Student: The target is TsaE, a tRNA threonylcarbamoyladenosine biosynthesis protein from Deferribacterales.

Target sequence: MNLKISTSSPEETAETAKSLINELTGKTVLLNGNLGAGKTTFVKAFAQASGCREEGSSPTFTLMQRYRGETDILHFDLYRLNHFEELETIGFFETMDEKATKFIEWAEKFKLEDELESFVIIDIKNLGGDKRELLIKE

Starting binder: MTIKARRLRRRIIRFFGYVLGTGQPAMFADRIARLRAHYGQQNPELRALMERLLAEAEEALARQ

Co-folded model of the target and the binder:
């Protein structure tokens, strides 16, 4: 899969996330983009459109948010990790074995492509204002 | 050895070196227990590999 999608508003980006439900559900998605590119907003829009609900806050999950639904959504933000080996400490790889849609922000810090059997990459580029460009590769 | 087995071996060796380097071997025991629980039901190759790696790691930790 190789898609290039331009959006001009947060609402268009949310519609893009909704349009990709059938393509992304159950897959591992690596979300690349600079801080503020809209990665977290994309995940929240995907979760809402999938009918999933955010699980209540837990002090023990500082790096992962779970959304419960027909297919759970696991959202990792690896921004604050400094060493690859810390992924073992948080049980990341065991969590990757769960049947769920998985979104991983900042995966490029650790070259996680080398550790995963299959994944989709979404690069979100900020084009200024509310404009974004999404490159989706599988 | 399969690609999955090679990746698992590399991950555990890296983590073991990291834990020994930080001087916090208590973290290692908890992680070993979780790895056994998770990989104990994997295919025979991965299960055997995991048990060998954990035995080596426990022996090395005991020498600390």
């Amino acid at each position: 899969m190789n898609l290039k999608i331009s959006t001009s508003s947060p609402e268009e980006t949310a519609e893009t996330a909704k349009s990709l439900i059938n393509e992304l559900t159950g897959k591992t998605v690596l979300l690349n983009g600079n801080l503020g590119a809209g990665k977290t907003t994309f995940v929240k829009a995907f979760a809402q459109a999938s009918g999933c609900r955010e699980e209540g806050s837990s002090p023990t999950f500082t790096l992962m948010q779970r959304y419960r639904g027909e297919t759970d959504i696991l959202h990792f933000d690896l921004y604050r990790l400094n060493h690859f080996e810390e992924l073992e400490t948080i049980g990341f790889f065991e969590t990757m074995d769960e049947k769920a849609t998985k979104f991983i922000e900042w995966a490029e810090k650790f070259k996680l492509e080398d550790e995963l059997e299959s994944f989709v990459i979404i690069d979100i580029k900020n084009l200024g204002g509310d404009k974004r460009e999404l490159l989706i590769k599988e | 050895m399969t690609i999955k087995a090679r990746r698992l071996r590399r991950r555990i060796i890296r983590f073991f070196g990291y834990v020994l380097g930080t001087g916090q071997p208590a973290m290692f025991a908890d992680r070993i227990a979780r790895l056994r629980a998770h990989y104990g039901q994997q295919n025979p190759e991965l299960r055997a590999l995991m048990e060998r790696l954990l035995a080596e790691a426990e022996e090395a930790l005991a020498r600390q």

Tutor: Every structure and effect here comes from computational prediction, not measurement.

Student: The first round changes the binder's Thr22 to Arg and Arg31 to Val. What happens?

Tutor: Thr22, in helix 1, has no steady contact, while Arg31, in helix 2, forms salt bridges with target Glu88 and Glu94. The pair is predicted to bind better and becomes the reference, the design we build on. Arg22 grazes target His83, Val31 rests against Glu88, and binder Arg34 gains a hydrogen bond to Glu88's backbone. Valine may make room for Arg34, but either substitution could be responsible.

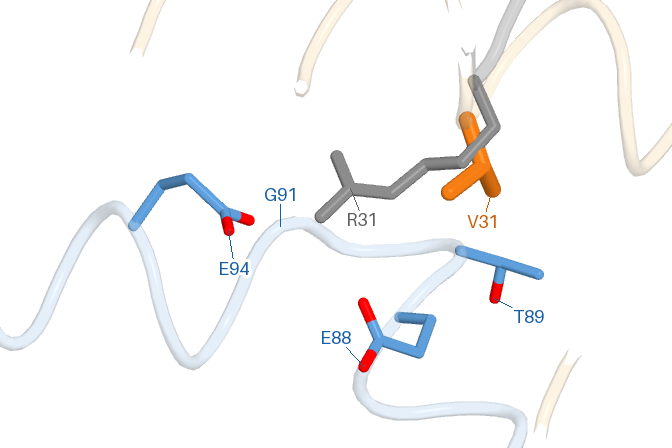
Arg31 to Val near target Glu88 and Glu94, with the old side chain gray, the new one orange and target residues blue. Each close-up shows one of several predicted models, with close polar atoms joined by dashes; the description keeps to bonds found in a majority of the models.

Student: What about Arg34 to Gln, Gln42 to Leu and Ala55 to Ser?

Tutor: Of these, only Arg34 steadily touches the target, at Glu88 and Gly91. Computed binding goes down sharply, leaving no reliable pose. Losing that arginine's contacts is the likeliest cause.

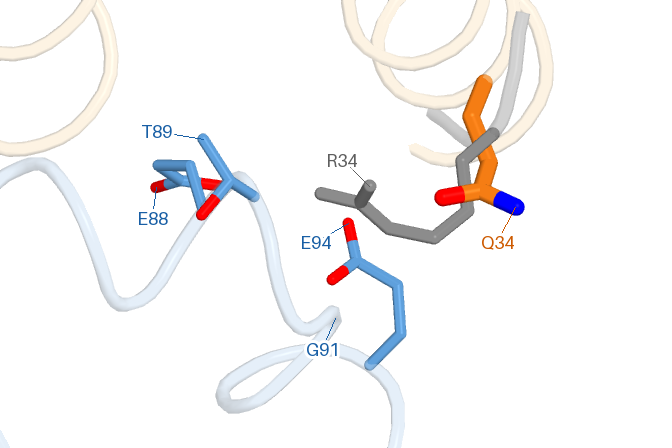
Arg34 to Gln beside target Glu88, Thr89 and Gly91.

Student: And Lys4 to Arg with Ile32 to Ala?

Tutor: Lys4, in helix 1, lies against target Glu117, and Ile32 has no lasting contact. This is a predicted gain, and both are kept. Arg4 forms salt bridges with target Asp97 and Glu117 while Ala32 stays off the interface, though that doesn't establish which one helps.

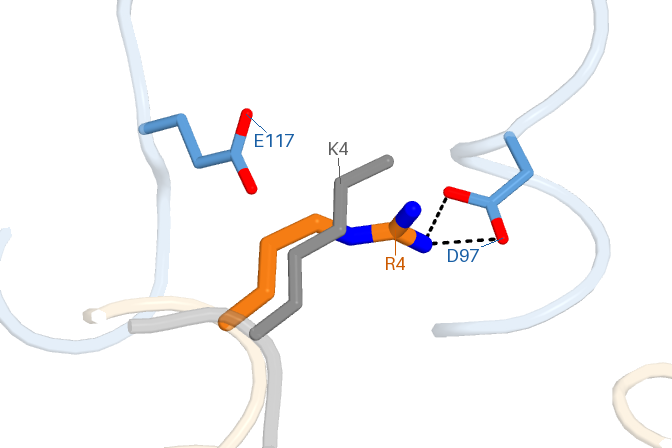
Lys4 to Arg with target Asp97 and Glu117.

Student: How do Arg7 to Ile and Val31 to Tyr fare?

Tutor: Arg7, in helix 1, hydrogen-bonds to the target backbone at Asp114 and Leu116, and Val31 touches Glu88 and Thr89. The variant is predicted to bind worse. Both new side chains still meet the target, but isoleucine cannot supply those hydrogen bonds, and binder Arg34 loses touch with target Gly91. Either could matter.

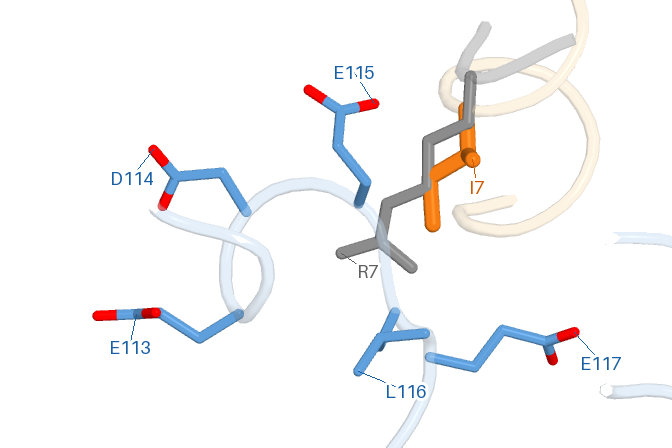
Arg7 to Ile alongside target residues Glu113 through Glu117.

Student: Next come Arg7 to Tyr, Arg11 to Phe and Tyr39 to Asn.

Tutor: Arg7 holds that backbone stretch, Arg11 pairs with target Glu88 and Glu94, and Tyr39 leans on Glu94. The predicted loss is large, and the binder's placement becomes uncertain. Removing two positive charges from an acidic site plausibly contributes.

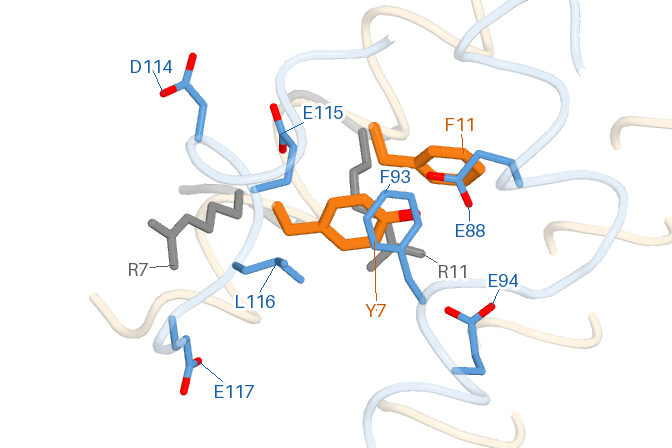
Arg7 to Tyr and Arg11 to Phe, laid onto the earlier pose, near target Glu88, Phe93 and Glu115.

Student: What does Arg34 to Tyr do alone?

Tutor: Arg34 hydrogen-bonds to the backbone of target Glu88 and Thr89 and lies against Gly91. Computed binding falls steeply, with no dependable pose. A bulky, rigid ring may not fit so near the target backbone.

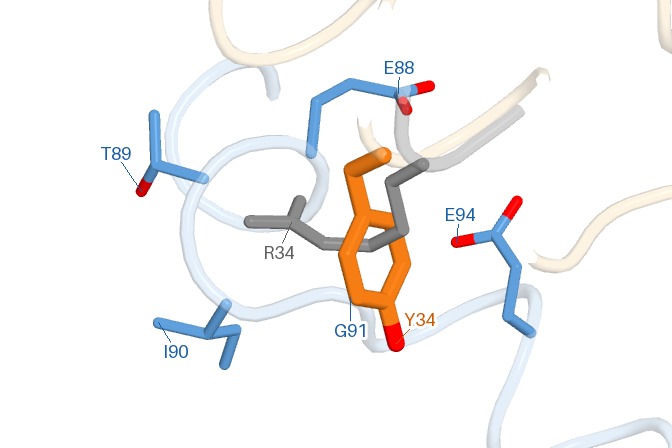
Arg34 to Tyr beside target Glu88, Thr89 and Gly91.

Student: And Arg14 to Val with Tyr39 to Arg?

Tutor: Arg14, in helix 1, lies on target Phe84 and forms a salt bridge with Glu85, while Tyr39 touches Glu94. This design is predicted to bind far worse and cannot be placed with confidence. Valine lacks arginine's reach and charge, which may explain it, although position 39 could share the blame.

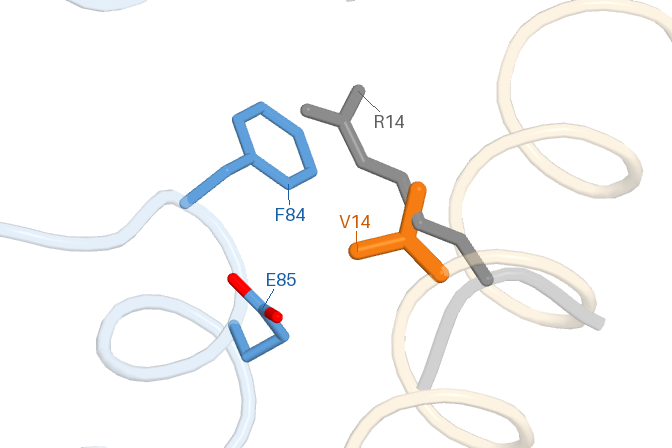
Arg14 to Val with target Phe84 and Glu85.

Student: What about changing Arg4 to Lys, its starting residue?

Tutor: Arg4 pairs with target Asp97 and Glu117. Computed binding is about unchanged, so the reference keeps arginine. Lys4 only brushes Glu117, suggesting that those salt bridges add little and that Ile32 to Ala may have mattered in the earlier gain.

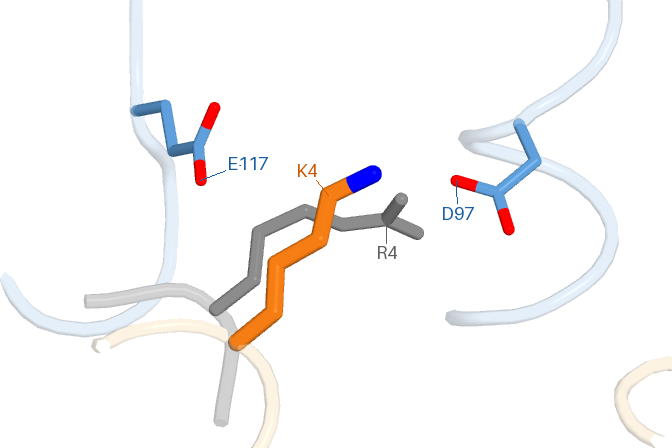
Arg4 to Lys with target Asp97 and Glu117.

Student: The next round has Tyr18 to His and Met27 to Leu.

Tutor: Tyr18, in helix 1, rests on target His83 and Glu85, and Met27, in helix 2, skims Thr89. The result is a predicted loss. The new residues keep the same partners, though binder Arg14 sits less closely against Glu85. The contacts offer no clear explanation.

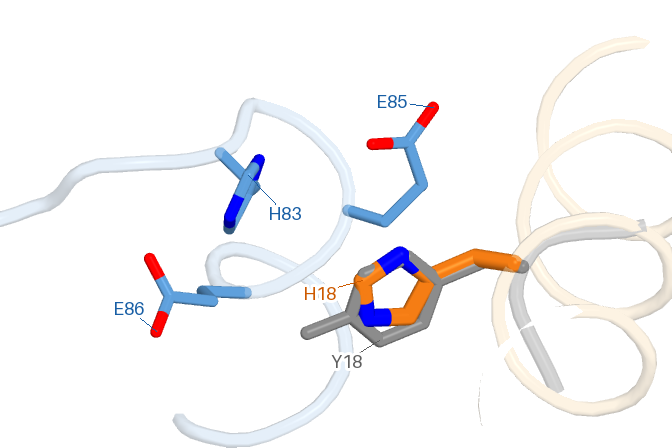
Tyr18 to His near target His83, Glu85 and Glu86.

Student: What follows from Phe15 to Arg, Val31 to Lys and Arg34 to His?

Tutor: Phe15, in helix 1, covers target Glu85 and Glu88, and the other two meet Glu88 and Thr89. Computed binding drops a long way, and no convincing pose emerges. Losing the phenyl ring or Arg34's reach could each be costly.

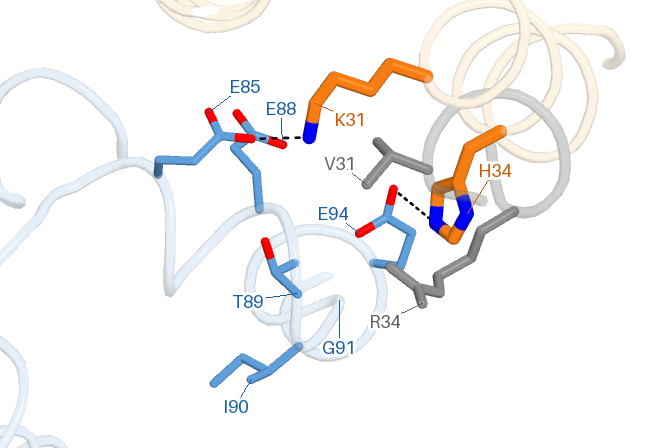
Arg34 to His and Val31 to Lys near target Glu88, Thr89 and Gly91.

Student: And Arg11 to Asn with Tyr39 to Gly?

Tutor: Arg11 lies against target Phe93 and bridges Glu88 and Glu94, the latter also touched by Tyr39. There is a large predicted loss, with the pose unresolved. Asparagine is probably too short and lacks the charge, while glycine may also loosen helix 2.

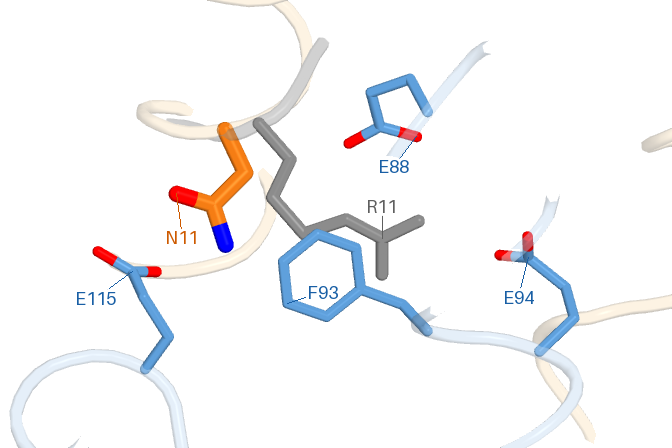
Arg11 to Asn, laid onto the earlier pose, near target Glu88, Phe93 and Glu94.

Student: How about Arg34 to Met?

Tutor: That removes the hydrogen bonds to the backbone of target Glu88 and Thr89. Computed binding holds roughly level, and the reference stays. Met34 nestles against Thr89 and Gly91, while binder Arg7 trades some contacts for a salt bridge with target Glu117. Since tyrosine fares so badly here, a long, slender side chain seems more important than charge.

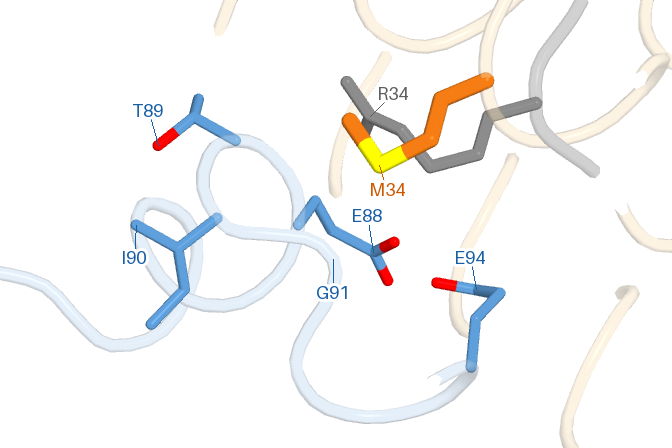
Arg34 to Met beside target Glu88, Thr89 and Gly91.

Student: What of Phe15 to Arg with Leu35 to His?

Tutor: Phe15 sits on target Glu85 and Glu88, and Leu35, in helix 2, just reaches Glu88 and Glu94. The pair is predicted to bind much worse, without a trustworthy pose. Perhaps a ring against the glutamates' carbon chains serves better than another charge, though histidine's effect isn't separated.

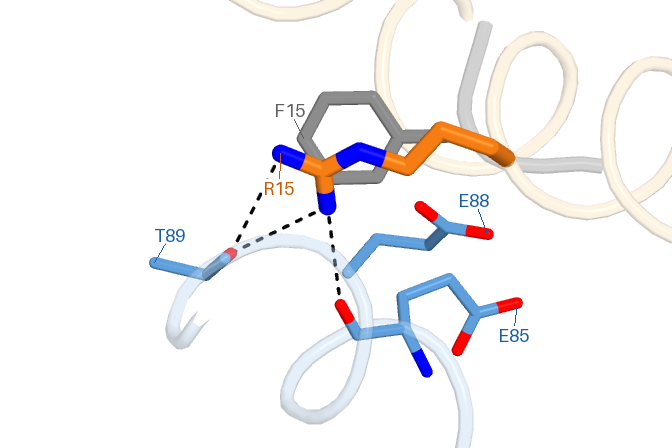
Phe15 to Arg near target Glu85, Glu88 and Thr89.

Student: Then Ile3 to Pro, Leu35 to Lys and Ala55 to Ser?

Tutor: Only Leu35 has any regular contact, that light touch on the target's glutamates. Computed binding goes up, and all three enter the reference. Lys35 forms salt bridges with Glu88 and Glu94, while binder Arg11 leaves Glu94 and gains target Phe84 and Glu115. Pro3 and Ser55 stay off the interface, so charge pairing at 35 is the likely, unproven, reason.

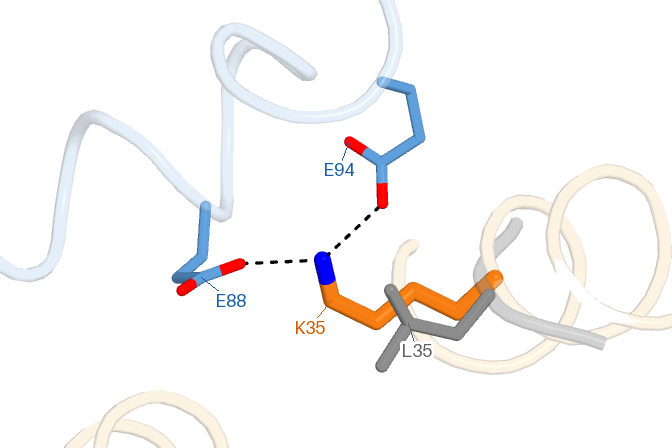
Leu35 to Lys with target Glu88 and Glu94.

Student: What does Val31 to Phe do?

Tutor: Val31 now only grazes target Glu88 and Thr89. Predicted binding is much the same, so valine stays. Phe31 settles against Glu88, suggesting that there is room for a ring but little reward.

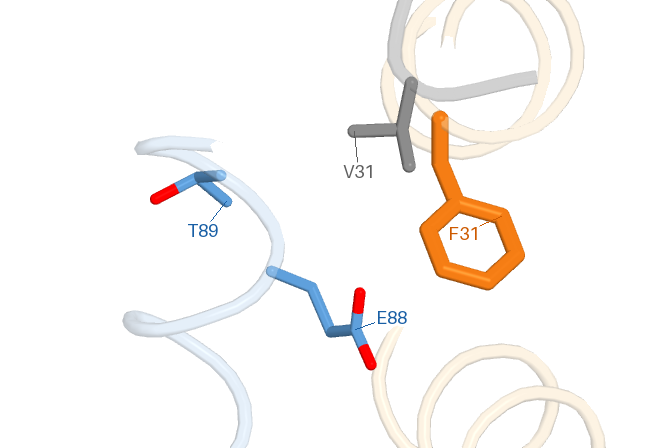
Val31 to Phe with target Glu88 and Thr89.

Student: And Phe15 to Ser with Lys35 to His?

Tutor: Phe15 covers target Glu85 and Glu88, and Lys35 bridges Glu88 and Glu94. A heavy predicted loss follows, with no credible placement. Serine offers little surface and histidine is mostly uncharged, so both may weaken the hold around Glu88.

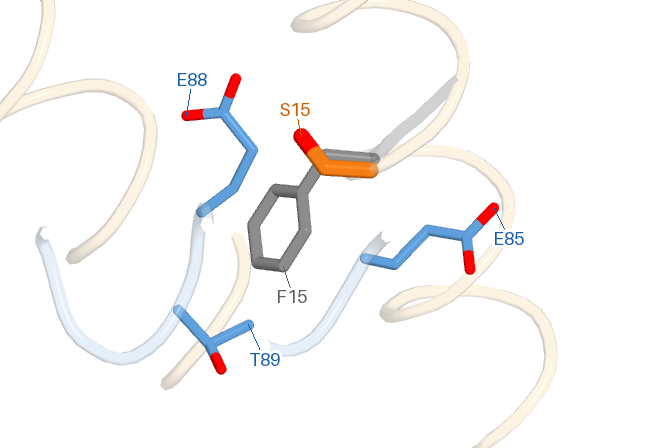
Phe15 to Ser near target Glu85, Glu88 and Thr89.

Student: What about Ala57 to Ser?

Tutor: Ala57, in helix 3, makes no steady target contact. The variant is predicted to bind better and becomes the reference. Ser57 is also off the interface. Binder Arg7 gains a salt bridge with target Glu117, and binder Tyr39 a hydrogen bond to Glu94, but the contacts don't explain how serine brings this about.

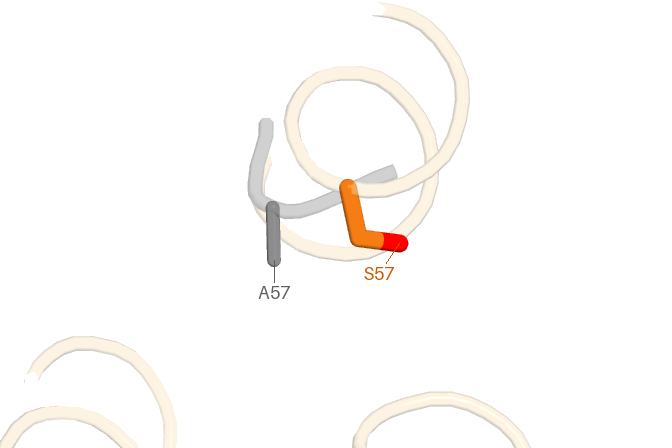
Ala57 to Ser, with the old binder laid onto the new pose and no target residue close enough to draw.

Student: Which design is best overall?

Tutor: That one, which is predicted to bind far better than the start, with a confidently modelled interface. It carries Ile3 to Pro, Lys4 to Arg, Thr22 to Arg, Arg31 to Val, Ile32 to Ala, Leu35 to Lys, Ala55 to Ser and Ala57 to Ser.

Final binder: MTPRARRLRRRIIRFFGYVLGRGQPAMFADVAARKRAHYGQQNPELRALMERLLSESEEALARQ

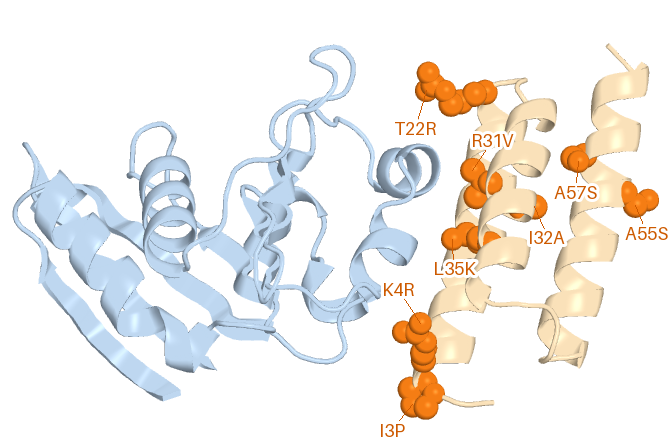
The final complex, with the target pale blue, the binder pale orange and side chains that differ from the start as orange spheres.

Student: So what does this target want from a binder?

Tutor: The predictions favor long, positive side chains facing its acidic surface. On helix 1, Arg7, Arg10, Arg11 and Arg14 together pair with target Glu117, Glu115, Glu88 and Glu85, while the rings of binder Phe15 and Tyr18 cover target His83, Glu85 and Glu88. On helix 2, Lys35 bridges target Glu88 and Glu94, and binder His38 and Tyr39 hydrogen-bond to target Asp97 and Glu94. Binder position 34 suits slender arginine or methionine, 31 accepts valine or phenylalanine, and 4 takes arginine or lysine.

They disfavor tyrosine at 34. Replacing Arg7, Arg11, Arg14, Phe15, Tyr18 or Tyr39 also looks risky, though that evidence comes only from combined substitutions. Positive charge seems to help where it fits, and is no reason to give up a well-placed ring.